Researcher: The target is a DUF222 domain-containing protein from Dermacoccus.

Target sequence: MESRDKFVTSYVAHHWAASKGGLDLFERASRSQSSARTRKVLATLTREIAEDRARLRVMADALGVGEARLAQLALSVGETVSRVKLNGRFVRRSPLSDVLELEALLSAVRGKRAGWEGLRVLATDDARIDVAELDDLIVRADSQLERLVAAHAEAAATLR

Starting minibinder: HSLSIQETLEEIRERYQRLKNEADSGESPDIEEVRRLIDEIDDYQDRFYEAAGSVDKDGLDELDRADEASSFMHFELWAILDELEEAAQ

The two are predicted to dock like this:
């Protein structure tokens, strides 16, 4: 019981840290993409990702991960991201930049969705995990992936 | 106190809210003030990220909440800036 509970809380903590990095990537992409249509799609997605992250925080609290641990992880990611922002300010964009950035976003949402699926499996043995909440988050992730796939296809077409 | 994490956040929030209200009402916020606030949030975050290793648990929570709030405002200000730049074309 206790050792399994530590694995569950570590799993949630991992996704919490990853979600901070993912949110930063969405925020940067929403201003860096060449297509105005894609930037607007990514702005909507960024707000959705922030909402999903807030819902993850609620689950992490319910699982007893601890506010200090969550804060330390988020701040560590934030520090790393801040340094990367400075290094990337002068890089000239290309159509390839657009495509690869969208692929990174796709990977982030796919990883998030896998995290929801993992928590959903754990919910069969842990009443602190709300299956209905996870079902909704999975539906949201599928919708987000559909929009990213469409944006990626648009960006890939410009490579021609 | 003039340099506290919380006092600086509240000053940023007040300026953000004014700019956001202008944008939402269809007015044109001052584009230079939008750019300036974006830069100030960047500086604000850099300072407290480096301080995070020297605070206790309550201080970590305060910094995390400030990071979350300032990051949201930073993102929203960039979205406002993008719209202002599109309108100027």
């Amino acid at each position: 019981m206790e050792s399994r509970d530590k694995f569950v809380t570590s799993y949630v903590a991992h996704h919490w840290a990853a979600s901070k990095g993912g949110l930063d990537l969405f925020e940067r992409a929403s201003r860096s993409q060449s297509s105005a249509r894609t930037r607007k799609v990514l702005a909507t997605l960024t707000r959705e990702i922030a909402e999903d992250r807030a819902r993850l925080r609620v689950m992490a609290d319910a699982l007893g991960v601890g506010e200090a641990r969550l804060a330390q992880l988020a701040l560590s990611v934030g520090e790393t991201v801040s340094r990367v922002k400075l290094n990337g300010r002068f890089v000239r964009r290309s159509p390839l930049s657009d495509v690869l950035e969208l692929e990174a976003l796709l990977s982030a949402v796919r990883g998030k969705r896998a995290g929801w699926e993992g928590l959903r499996v754990l919910a069969t043995d842990d009443a602190r995990i709300d299956v209905a909440e996870l079902d909704d988050l999975i539906v949201r992730a599928d919708s987000q992936l559909e929009r990213l796939v469409a944006a990626h296809a648009e960006a890939a077409a410009t490579l021609r | 106190h003039s340099l506290s994490i919380q006092e600086t956040l509240e000053e940023i929030r007040e300026r953000y809210q004014r700019l956001k209200n202008e944008a939402d009402s269809g007015e044109s916020p001052d584009i230079e003030e939008v750019r300036r606030l974006i830069d100030e949030i960047d500086d604000y975050q850099d300072r407290f990220y480096e301080a995070a290793g020297s605070v206790d648990k309550d201080g970590l929570d305060e910094l995390d909440r400030a990071d979350e709030a300032s990051s949201f405002m930073h993102f929203e200000l960039w979205a406002i800036l993008d719209e202002l730049e599109e309108a100027a074309q």

Modeller: All structures and binding changes here are computed predictions, not laboratory measurements.

Researcher: In the binder's third helix, Trp78 rests against target Arg31. Does predicted binding rise after Trp78Glu?

Modeller: No, it falls sharply, and the binder has no reliable placement. Glutamate probably cannot replace the broad ring lying against the arginine. The starting sequence remains the working design.

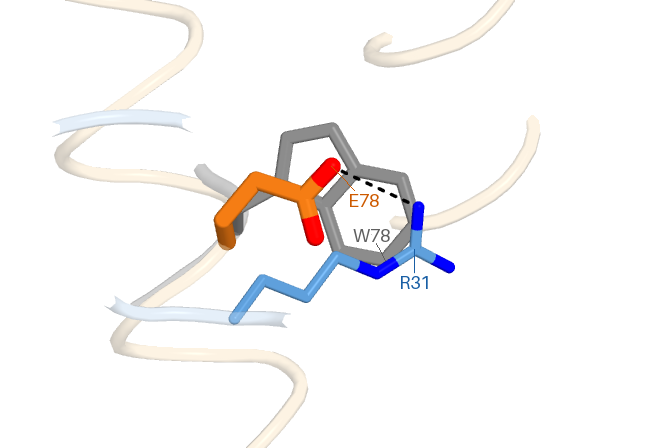
Trp78Glu beside target Arg31, with the old side chain gray, the new one orange and target residues blue. Only one of the repeated predictions is pictured each time, with dashes for its possible hydrogen bonds; some don't hold up in repeat predictions, and the text doesn't count them.

Researcher: His74, on the same helix, only grazes target Arg31. Would you class His74Asp as stronger, weaker or unchanged?

Modeller: Weaker in the prediction, with an uncertain pose. So faint an original contact hardly explains the loss.

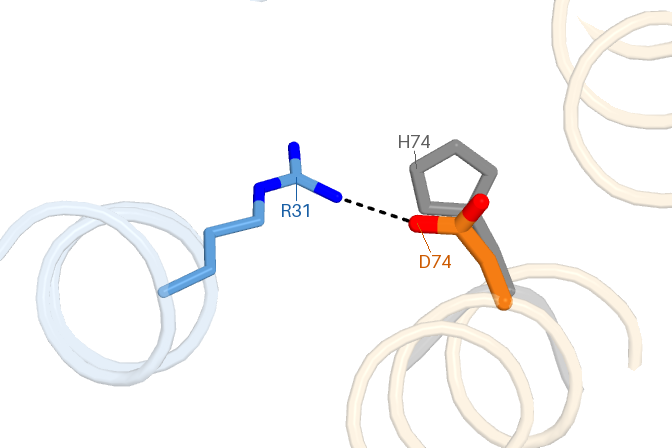
His74Asp beside target Arg31.

Researcher: Next door, binder Phe75 nestles among target Glu27, Ala43, Thr46 and Arg47. Does Phe75Gln improve or worsen binding?

Modeller: It greatly worsens predicted binding, and no dependable pose emerges. A flexible, polar amide likely fills this space poorly.

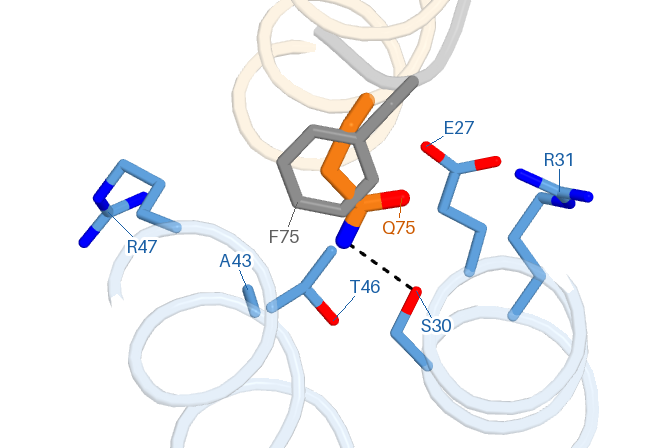
Phe75Gln among target Glu27, Ala43, Thr46 and Arg47.

Researcher: Asp42, in the binder's second helix, just brushes target Lys85. What would you anticipate from Asp42Arg?

Modeller: A predicted decline. The placement is uncertain, but a positive charge near that lysine may be repelled.

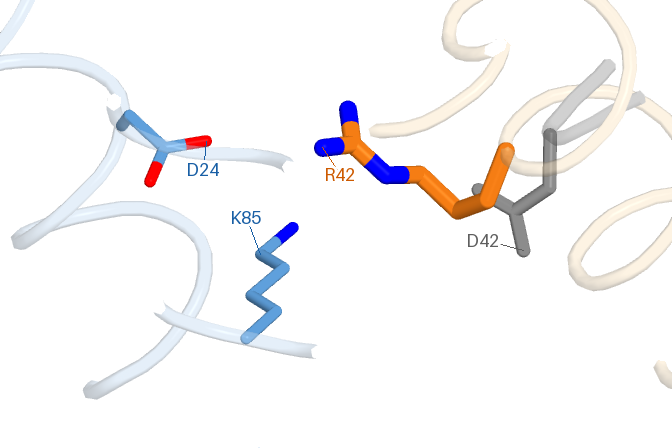
Asp42Arg with target Asp24 and Lys85.

Researcher: Back at the binder tryptophan lying against target Arg31, is binding gained or reduced with Trp78Arg?

Modeller: Greatly reduced, in the prediction, with no trustworthy pose. Both charges fare badly here, suggesting that the aromatic surface is what matters.

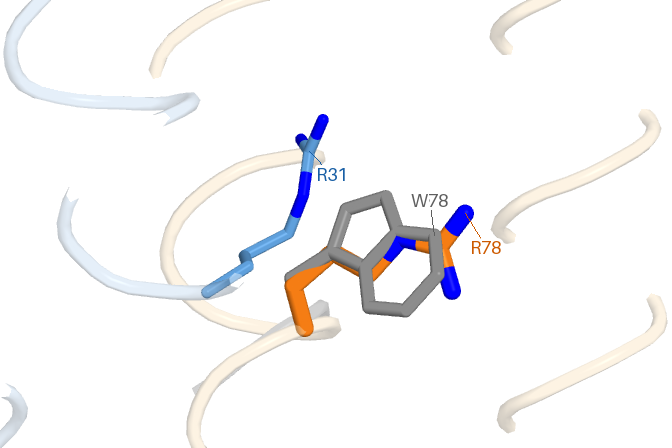
Trp78Arg beside target Arg31.

Researcher: Asp82, in the binder's third helix, forms a salt bridge with target Arg39. Is Asp82His better, worse or the same as the working design?

Modeller: Predicted to be about the same, so it is not kept. Histidine leans on target Arg31 instead, perhaps offsetting the lost bridge.

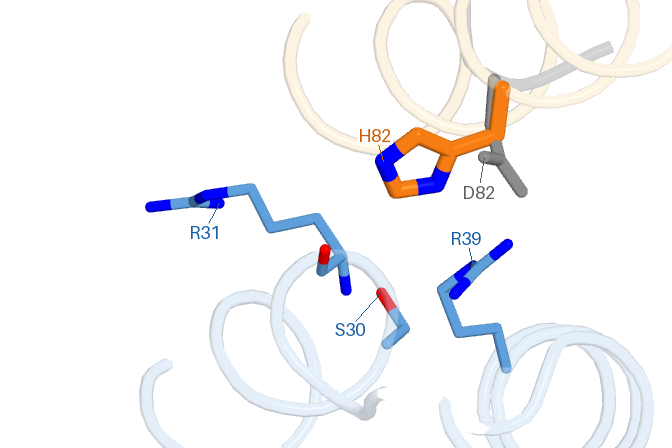
Asp82His with target Ser30, Arg31 and Arg39.

Researcher: Earlier in that helix, Asp64 bridges to target Arg57 and touches Ala71. Does binding rise after Asp64Glu?

Modeller: Yes, predicted binding rises markedly, and this becomes the working design. Glutamate keeps both contacts and adds target Ala74 and Leu75, while binder Phe72 meets target Ala50. The extra methylene probably allows closer packing without sacrificing the charge pair.

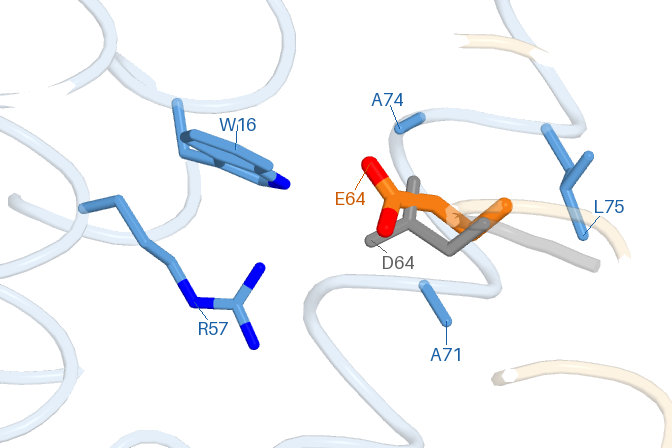
Asp64Glu with target Arg57, Ala71, Ala74 and Leu75.

Researcher: Near that helix's end, binder Glu86 pairs with target Lys40. Where does Glu86Arg belong: stronger, weaker or unchanged?

Modeller: Much weaker, as modelled. Arginine finds no lasting partner, and binder Phe72 loses target Ala50. Reversing the charge likely turns attraction into repulsion.

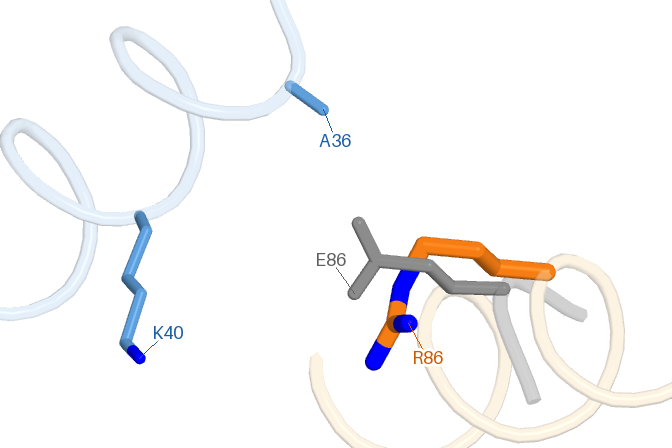
Glu86Arg with target Ala36 and Lys40.

Researcher: Binder Glu64 now bridges to target Arg57 and lies against Ala71, Ala74 and Leu75. Does Glu64Asn improve or worsen things?

Modeller: It worsens computed binding severely. Of those partners only Ala71 remains, probably because asparagine is shorter and neutral. Binder Phe72 also loses target Ala50, although binder Asp46 and Tyr49 gain contacts with target Ser82 and Leu75, respectively.

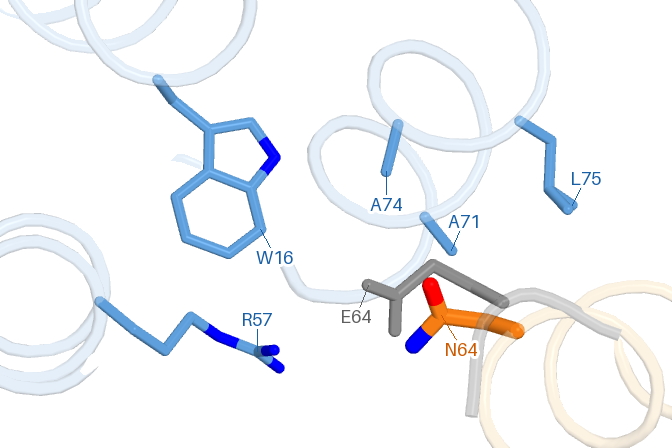
Glu64Asn with target Arg57, Ala71, Ala74 and Leu75.

Researcher: Asp61, in the binder's third helix, sits near target Glu67, another negative charge. What would you expect from Asp61Tyr?

Modeller: Essentially no predicted change, so aspartate stays. Tyrosine rests against that glutamate, and the repulsion it removes may have cost little.

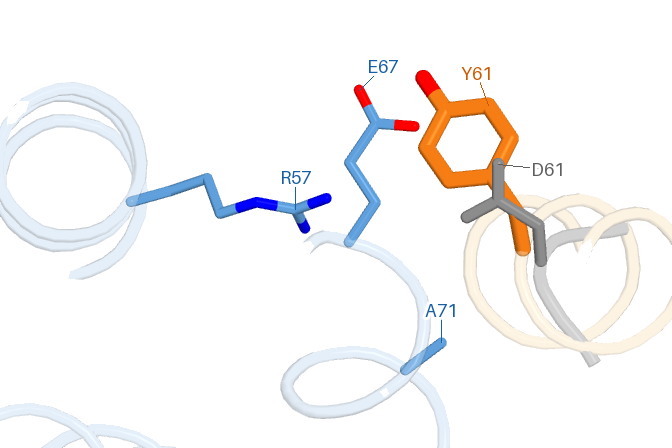
Asp61Tyr with target Arg57, Glu67 and Ala71.

Researcher: Phe48, in the binder's second helix, scarcely reaches target Leu75. Is binding gained or reduced with Phe48Ile?

Modeller: Gained, by prediction, and the replacement joins the working design. Isoleucine's own contact is just as faint, but binder Tyr49 and Asp67 now settle against that leucine. The smaller side chain may help indirectly by letting other residues fit.

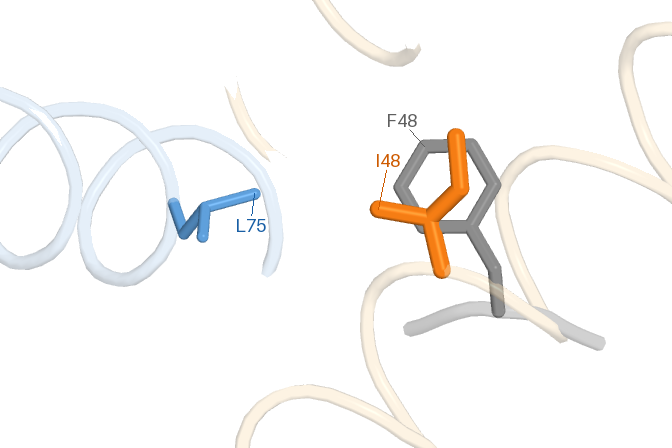
Phe48Ile beside target Leu75.

Researcher: Binder Phe75 still sits among target Glu27, Ala43, Thr46 and Arg47. Is Phe75Lys better, worse or the same?

Modeller: Far worse in the prediction, without a convincing pose. Lysine lacks the ring and would probably bury a charge near target Arg47.

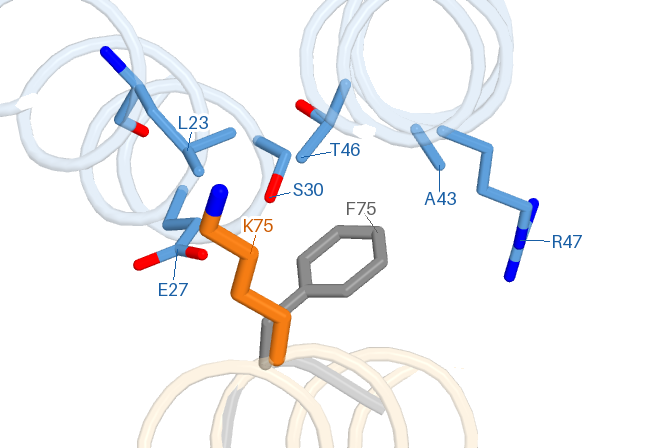
Phe75Lys laid onto the earlier design's pose, with target Glu27, Ala43, Thr46 and Arg47.

Researcher: Gln17, in the binder's first helix, has no consistent target contact. Does binding rise after Gln17Asn?

Modeller: No, predicted binding stays about level, and glutamine is retained. Asparagine makes no lasting contact either, as expected away from the interface.

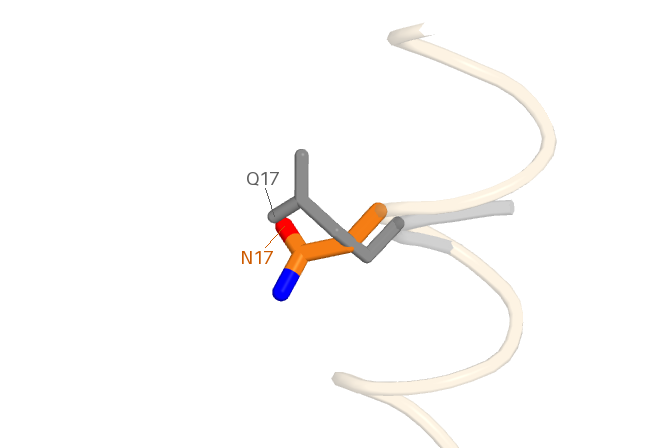
Gln17Asn, with no target residue close enough to draw.

Researcher: This step returns to binder Glu64, with its bridge to target Arg57 and packing against Ala71, Ala74 and Leu75. Is Glu64Ser stronger, weaker or unchanged?

Modeller: Weaker, as computed. Serine still touches target Ala71 and Leu75, but presumably lacks the reach and charge for the rest.

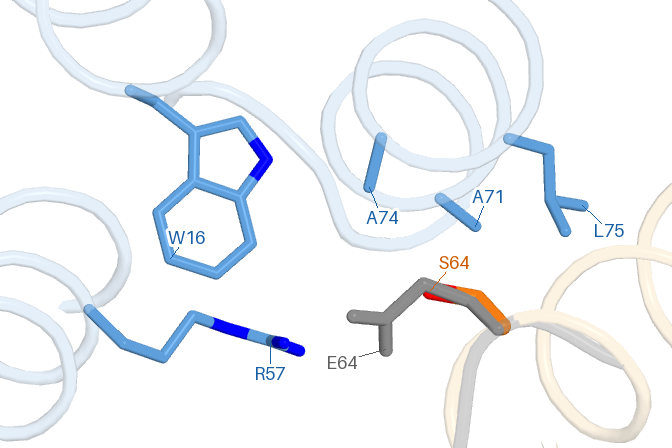
Glu64Ser with target Arg57, Ala71, Ala74 and Leu75.

Researcher: Ala79, in the binder's third helix, skims target Arg47. Does Ala79Val improve or worsen binding?

Modeller: It improves predicted binding and enters the working design. Valine lightly brushes target Ala43 and Arg47. It may fill a small gap, though such light contacts do not fully explain the gain.

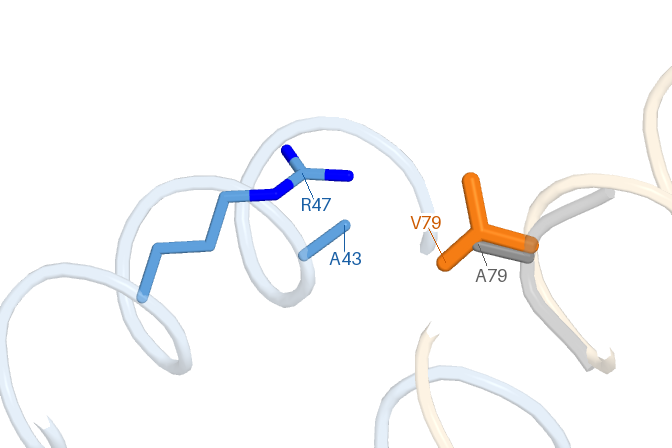
Ala79Val with target Ala43 and Arg47.

Researcher: Glu64Gly removes the binder side chain that reaches target Arg57, Ala71, Ala74 and Leu75. What do you anticipate?

Modeller: A decline in modelled binding. Glycine only grazes target Ala71 and Leu75, while binder Asp61 gains packing with target Glu67 and a hydrogen bond to the backbone of target Ala68. These apparently cannot make up for the lost bridge and packing, and glycine may also loosen the helix.

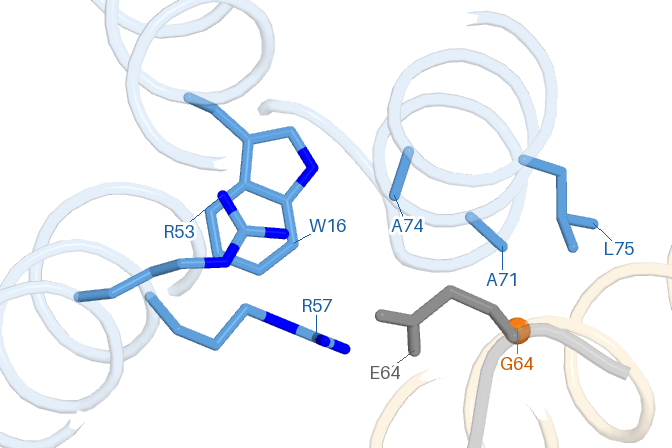
Glu64Gly with target Arg57, Ala71, Ala74 and Leu75.

Researcher: Phe75His changes the binder ring held among target Glu27, Ala43, Thr46 and Arg47. Is binding gained or reduced?

Modeller: Reduced, according to the prediction. Histidine keeps target Ala43 and Thr46, hydrogen bonding to the former's backbone, but loses the other two. Binder Asp46 and Ala52 gain target Ser82 and Leu75, respectively, while binder Glu68 loses its bridge to target Arg53. A smaller, more polar ring seems only a partial substitute.

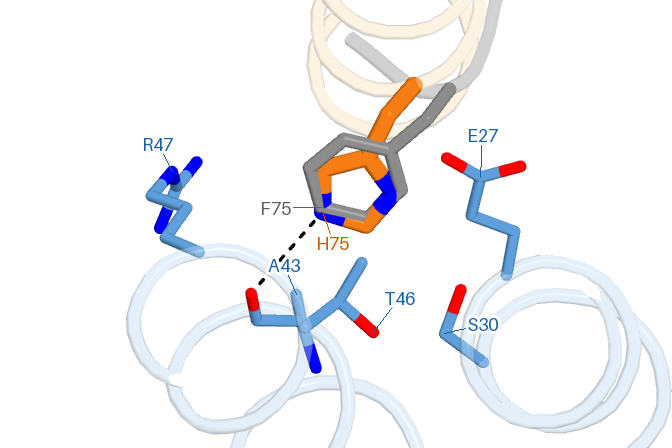
Phe75His among target Glu27, Ala43, Thr46 and Arg47.

Researcher: Tyr49, in the binder's second helix, lies across target Leu75, Gly78, Glu79 and Ser82. Is Tyr49Asn better, worse or the same as the working design?

Modeller: About the same in predicted binding, so tyrosine stays. Asparagine hydrogen bonds to target Ser82, and binder Phe75 picks up target Ser30, possibly balancing the lost packing.

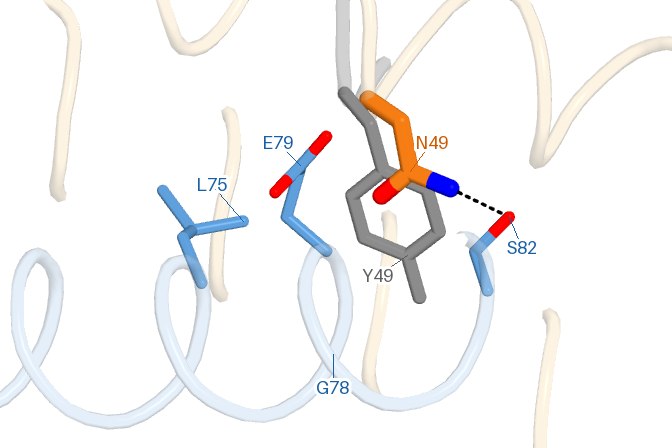
Tyr49Asn with target Leu75, Gly78, Glu79 and Ser82.

Researcher: Which design ranks best overall?

Modeller: Phe48Ile + Asp64Glu + Ala79Val, which is predicted to bind far better than the start and has a confidently modelled interface.

Its sequence: HSLSIQETLEEIRERYQRLKNEADSGESPDIEEVRRLIDEIDDYQDRIYEAAGSVDKDGLDELERADEASSFMHFELWVILDELEEAAQ

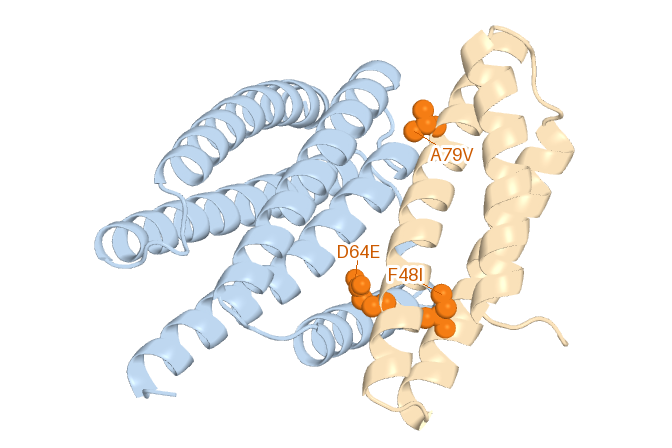
The whole final complex, with the target pale blue, the binder pale orange and side chains that differ from the start as orange spheres.

Researcher: What does this target want from a binder?

Modeller: The predictions favor a third helix that combines aromatic packing with acidic side chains. Binder Phe75 fits among target Glu27, Ala43, Thr46 and Arg47, and binder Trp78 covers target Arg31. At binder position 64, glutamate beats every alternative tried, apparently having both the charge for target Arg57 and the length to pack around target Leu75.

Binder Glu86 is best kept acidic opposite target Lys40. Binder Asp42, Asp67, Glu68, Glu76 and Asp82 also pair with target Lys85, Lys20, Arg53, Arg47 and Arg39, respectively, though the middle three are untested and the last tolerates histidine. At the interface's edge, the predictions prefer the branched, nonpolar Ile48 and Val79 in the binder, while the replacements tried at its positions 17, 49 and 61 make little difference.

They argue against polar or charged substitutes for binder Phe75 and Trp78, shorter side chains at 64, aspartate at 74, and arginine at 42 or 86, where the binder faces target lysines.